# Mutating a helical minibinder against a putative RNaseH-like domain protein

The target, a putative RNaseH-like domain protein or one domain of it: MKIIGVDPGISGGVVLLDTEACSLTVADMPTEPSTKGRRLASSALLTVFLHDVQPDHIFLEEVGVRPGEGAVGAFSFGRGLGRLEGVAAGTRTALTTVTPQEWKRVTKTPADKKRAIARAYQLFPRCVKLFQGPRGGEKDGRAEAALIAFYGAMKLGVVPKAPIEPAEFPA

The starting minibinder, 84 residues long: NRNRGGNLSDEEYKRIVSRQISELERDLQERRRMLEREREELEREAGSLSPRELEERREFLRAEFRQFRLHMRRLERAKEYFLQ

The site ran from the target's V26–D28 strand and the following loop to a helix bearing the hydrophobic L45, V48 and F49 and the acidic D52. The target's basic K139 and R142 and its tail, E168–A171, lay alongside. Binder helix 2 supplied most of the interface, with helix 1 contributing L24 and D27. All structures and binding outcomes here were computed, not measured. Each mutant was built on the template, the best design up to that point.

## R77Y and A78W

This pair was predicted to destabilize the complex severely. On helix 2, R77 had formed a salt bridge with target D52, while A78 grazed target L45 and V48. The mutant could not be placed reliably, so lost charge pairing and crowding were only possible explanations.

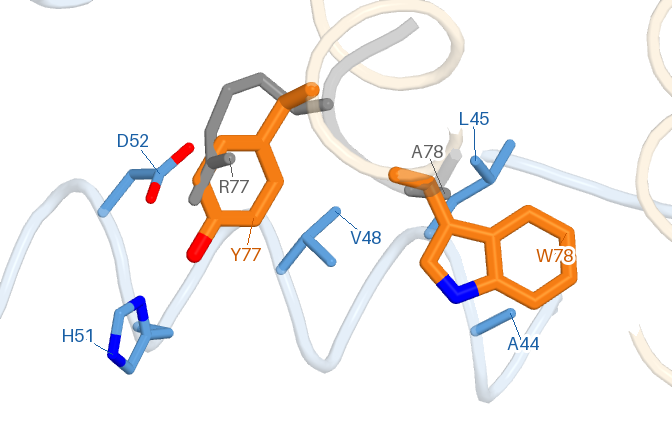
R77Y and A78W laid onto the template's pose near target L45, V48 and D52, with old side chains gray, new ones orange and target residues blue. In every panel, a dashed line is a polar contact in that particular model; the discussion ignores those that don't recur across predictions.

## A63D

A63D was predicted to stabilize the complex and became the template. The helix 2 alanine had scarcely reached target Q132 and R142, whereas aspartate formed a salt bridge with R142, taking over from binder E64. A carboxylate evidently suited this basic patch. Binder R66 also paired with target E168, and binder L24 met target L45.

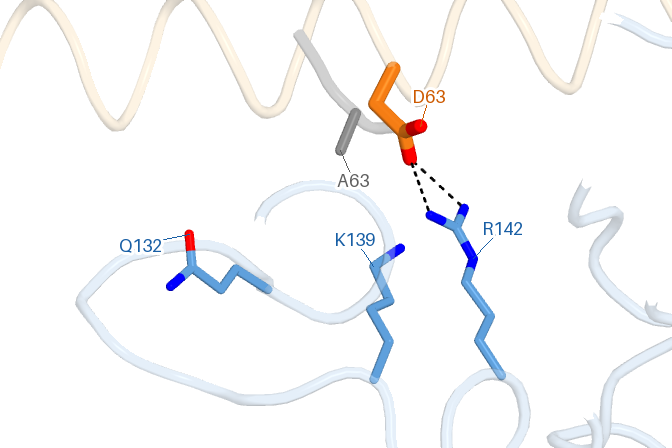
A63D beside target Q132, K139 and R142.

## D63A and R77K

Together these were predicted to destabilize the complex greatly, and no dependable pose emerged. Since D63A merely restored the starting alanine, suspicion fell on R77K. Arginine had lain against target V48 while pairing with D52; lysine kept the charge but perhaps lacked the necessary reach and hydrogen-bond geometry.

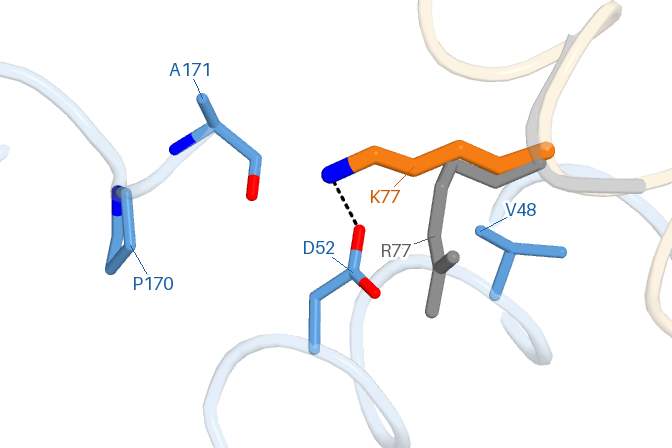
R77K with target V48, D52, P170 and A171.

## H71K

Lysine here was predicted to destabilize the complex. On helix 2, H71 had hydrogen-bonded to the backbone of target D28 and rested on P30. Lysine instead reached the target's T31 backbone and L45, bringing its charge near target R39, which probably repelled it.

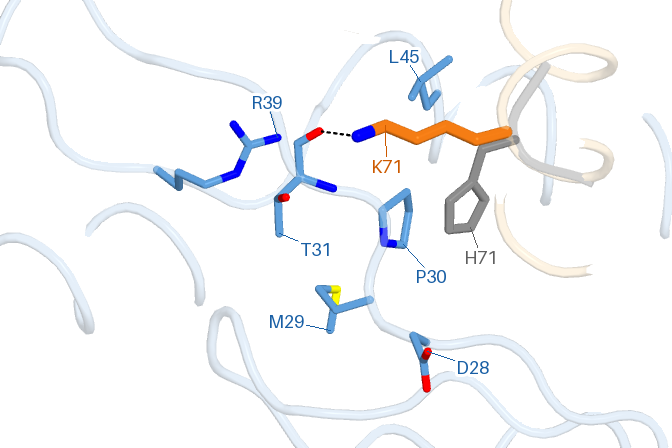
H71K among target D28, P30, T31, R39 and L45.

## E64I

The prediction for E64I was a much less stable complex. The helix 2 glutamate sat close to the like-charged target D28 but also paired with target K139. Isoleucine held no lasting contact, and binder R66 lost its bridge to target E168. The acid's attractions apparently outweighed its repulsion.

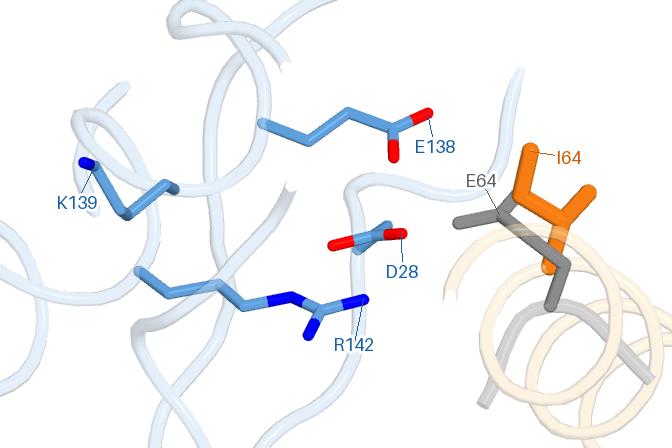
E64I near target D28, K139 and R142.

## H71A

H71A was predicted to destabilize the complex sharply. Alanine gave up both the hydrogen bond to the target's D28 backbone and the packing against P30. Binder Q67 also lost target V26 and A27, and binder R74 its bridge to target D52, suggesting that histidine helped seat its neighbours.

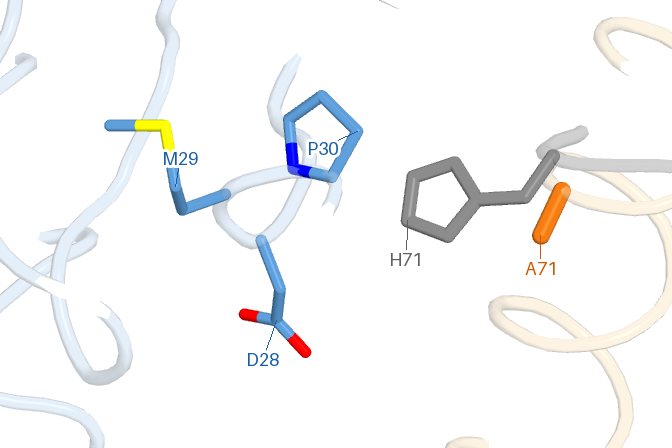
H71A beside target D28, M29 and P30.

## R74W

R74W was predicted to stabilize the complex greatly and was carried forward. The helix 2 arginine had touched target V48 and F49, paired with D52 and hydrogen-bonded to the P170 backbone. Tryptophan nestled among target A27, P30, L45, F49 and F169. Covering this hydrophobic surface with a broad ring seemed to be worth far more than the polar contacts surrendered.

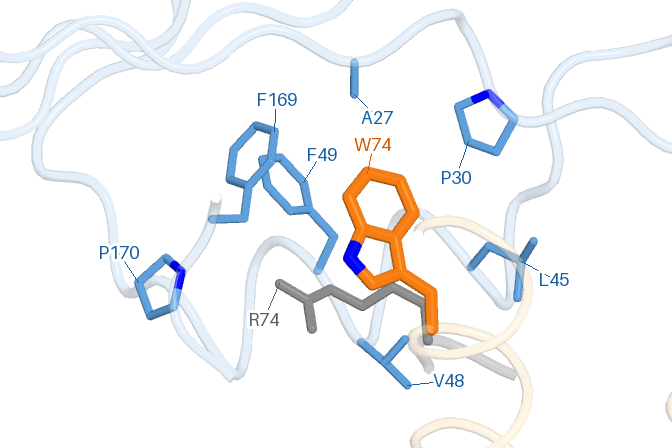
R74W among target A27, P30, L45, F49 and F169.

## L24N and L70Y

Predicted stability was essentially unchanged, and the template stayed. On helix 1, N24 touched target E32 where leucine had met L45. On helix 2, Y70 kept leucine's contacts with target A27 and F169, adding E168 and a hydrogen bond to the F169 backbone. Gains and losses may have cancelled, or neither mutation mattered much.

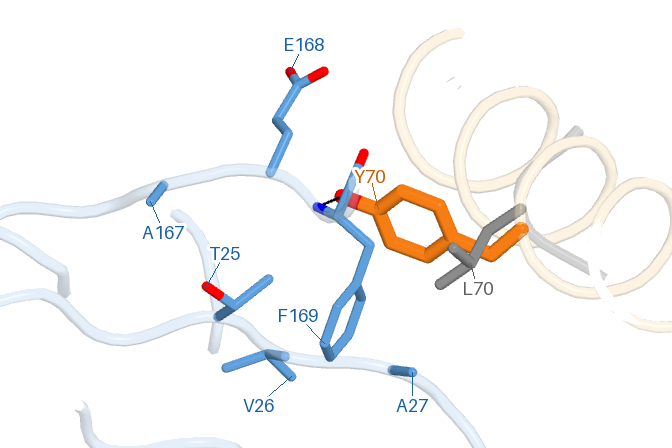
L70Y with target A27, E168 and F169.

## D27N and D63Y

This mutant was predicted to destabilize the complex. N27 stayed against target P33 but turned a salt bridge with R39 into a hydrogen bond. Y63 exchanged bridges to target K139 and R142 for packing and hydrogen bonds at L130 and R142. Neutral groups probably served these basic partners less well, though the cost could not be assigned to either mutation.

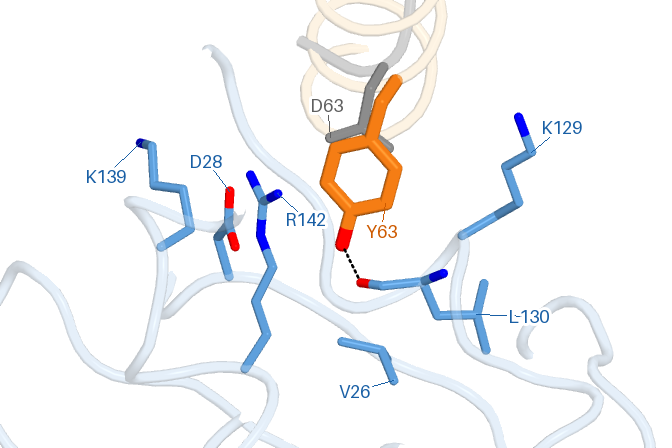
D63Y near target L130, K139 and R142.

## I21Y

I21Y was predicted to destabilize the complex. The helix 1 isoleucine had made no persistent target contact. Tyrosine reached target A44, but binder F82 lost that same partner, and binder Y81 and R77 lost packing against target T47 and D52, respectively. The ring may have displaced the end of helix 2.

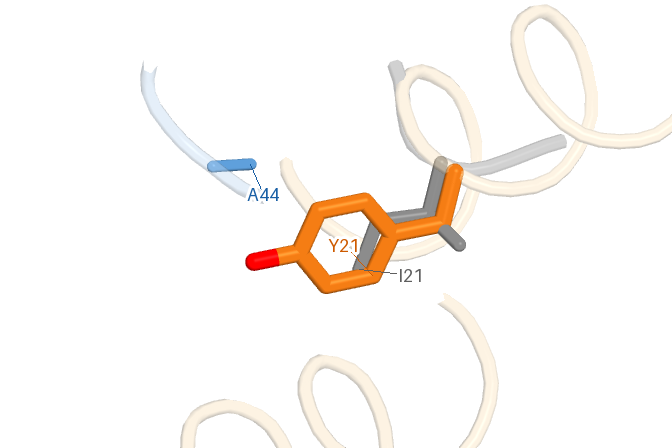
I21Y beside target A44.

## I21L and R73F

These mutations were predicted to stabilize the complex, and both entered the template. L21 only brushed target A44. On helix 2, R73 had hardly met target F169, whereas phenylalanine lay against P170 and A171. An aromatic ring on this nonpolar tail offered the likelier explanation, but neither mutation was tested alone.

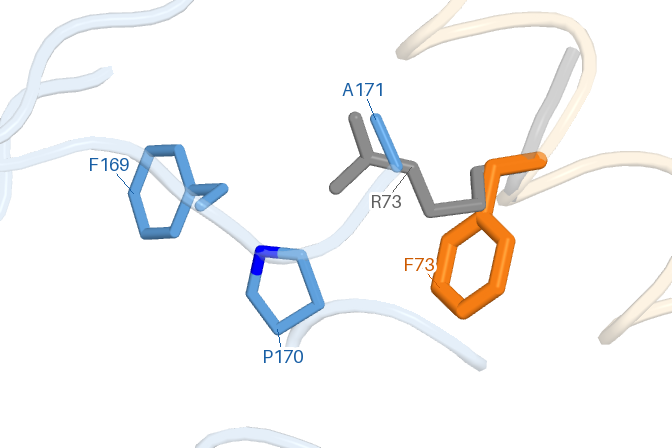
R73F with target F169, P170 and A171.

## F60D

F60D left predicted stability about level and was not kept. The helix 2 phenylalanine had covered target P134, G137 and K139; aspartate retained only P134. Binder E64 lost its bridge to target K139 but also its unfavorable proximity to target D28, which may have compensated.

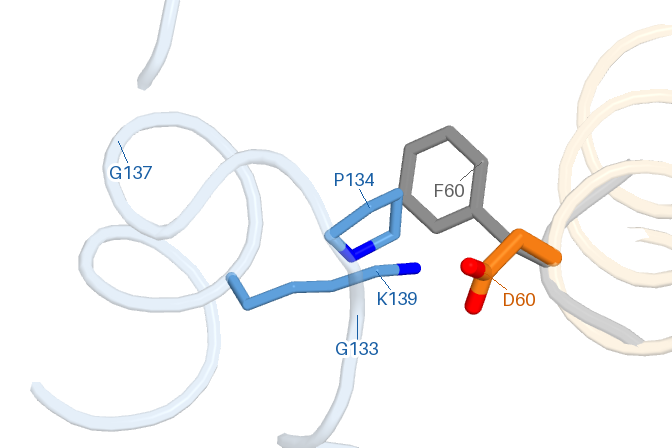
F60D near target P134, G137 and K139.

## D63Q and Y81H

Destabilization was predicted for this pair. Q63 touched target L130 in place of the salt bridges to K139 and R142. Near the end of helix 2, H81 kept tyrosine's contacts with target V48 and H51 but lost T47. Either could have been responsible, although the result again fitted a preference for an acid at binder position 63.

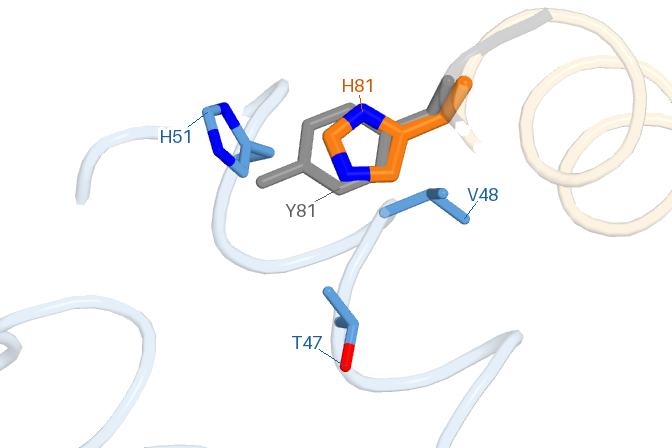
Y81H beside target T47, V48 and H51.

## A78Y

A78Y was predicted to destabilize the complex. Tyrosine kept alanine's contact with target V48 and added A44, yet binder L24, Q67 and H71 lost packing against target E32, R142 and D28, respectively. Extra bulk here plausibly shifted the binder on the site.

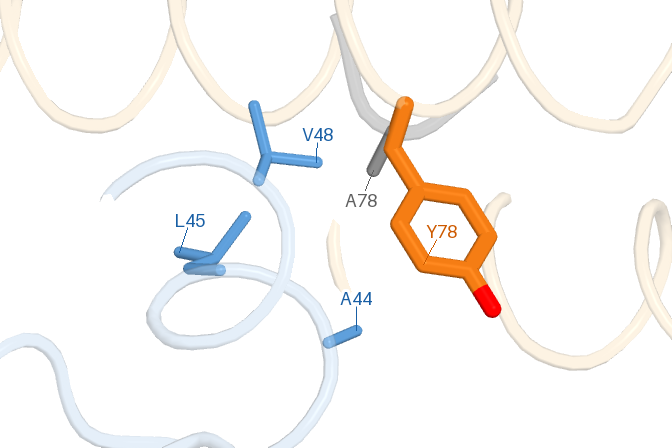
A78Y with target A44, L45 and V48.

## H71R

Arginine was predicted to destabilize the complex severely. It hydrogen-bonded to the backbone of target M29 in place of D28 and gave up packing against D28 and P30, while binder Q67 lost target A27 and R142. Taken with lysine and alanine, this suggested a need for histidine's compact ring and well-placed hydrogen bond.

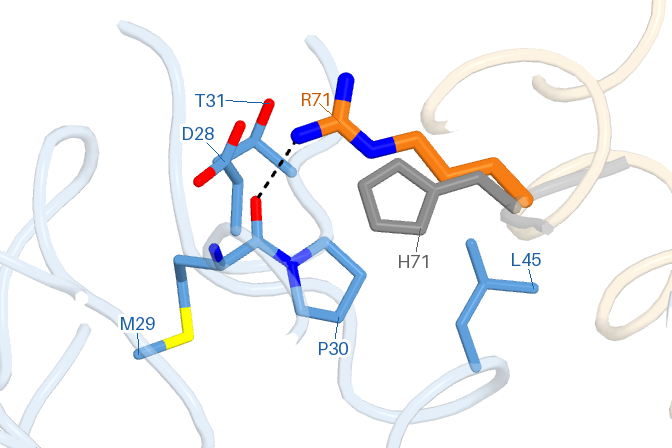
H71R among target D28, M29 and P30.

## Q67I

A large destabilization was predicted for Q67I. Like the helix 2 glutamine, isoleucine touched target A27, D28 and R142, but it could not hydrogen-bond to the D28 backbone. Covering a backbone polar group without satisfying it was probably costly. Binder H71 and F73 also lost some packing.

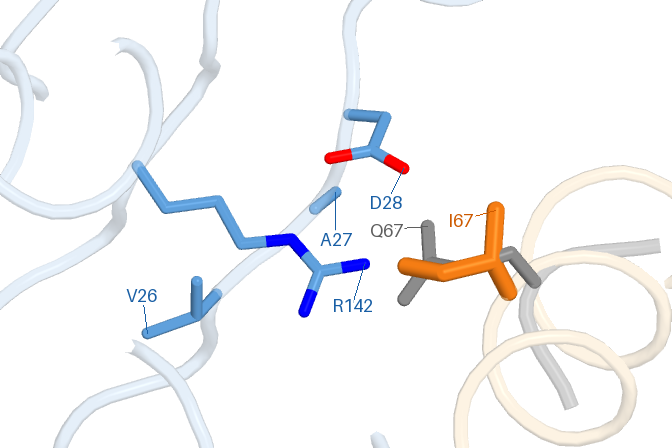
Q67I beside target V26, A27, D28 and R142.

## L21W

L21W was predicted to destabilize the complex greatly. Tryptophan lay against target A44, which leucine had only skimmed, so the contacts did not explain the loss. As with tyrosine, a large ring may simply have been too bulky here.

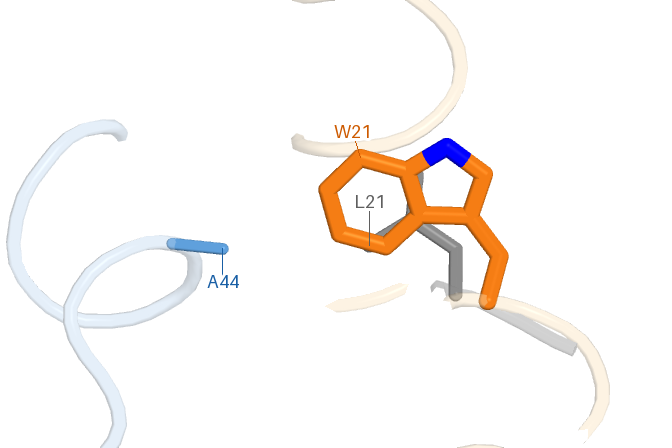
L21W next to target A44.

## The final template

The best design carried I21L, A63D, R73F and R74W. It was predicted to form a far more stable complex than the start, with a confidently modelled interface.

Its sequence: NRNRGGNLSDEEYKRIVSRQLSELERDLQERRRMLEREREELEREAGSLSPRELEERREFLRDEFRQFRLHMFWLERAKEYFLQ

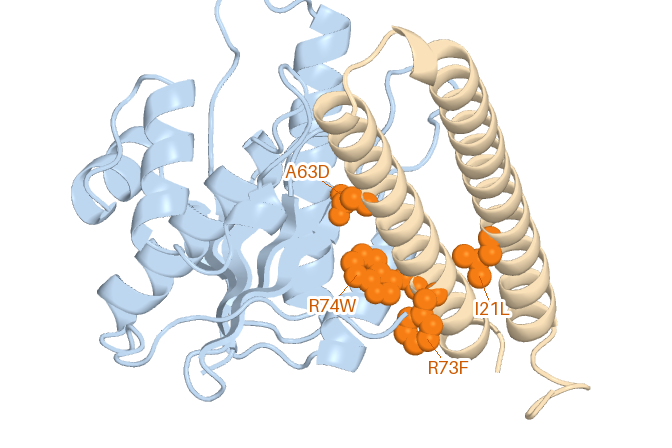
The final complex, with the target pale blue, the binder pale orange and side chains that differ from the start as orange spheres.

## What the target wanted

The predictions favored tryptophan at binder position 74, on the hydrophobic surface around target P30, L45 and F49, together with binder Q67 and H71 hydrogen-bonding to the target's D28 backbone. Around this core they favored complementary charges: binder acids at 63 and 64 facing target K139 and R142, arginine at 77 facing target D52, and possibly an acid at 27 facing target R39. Phenylalanine at binder 73, against the target's tail, was favored in combination with leucine at 21.

Binder position 60 tolerated change, as did 24 and 70 when mutated together. The predictions argued against large aromatics at binder 21 and 78, long basic side chains or alanine at 71, and isoleucine in place of the polar residues at 64 and 67.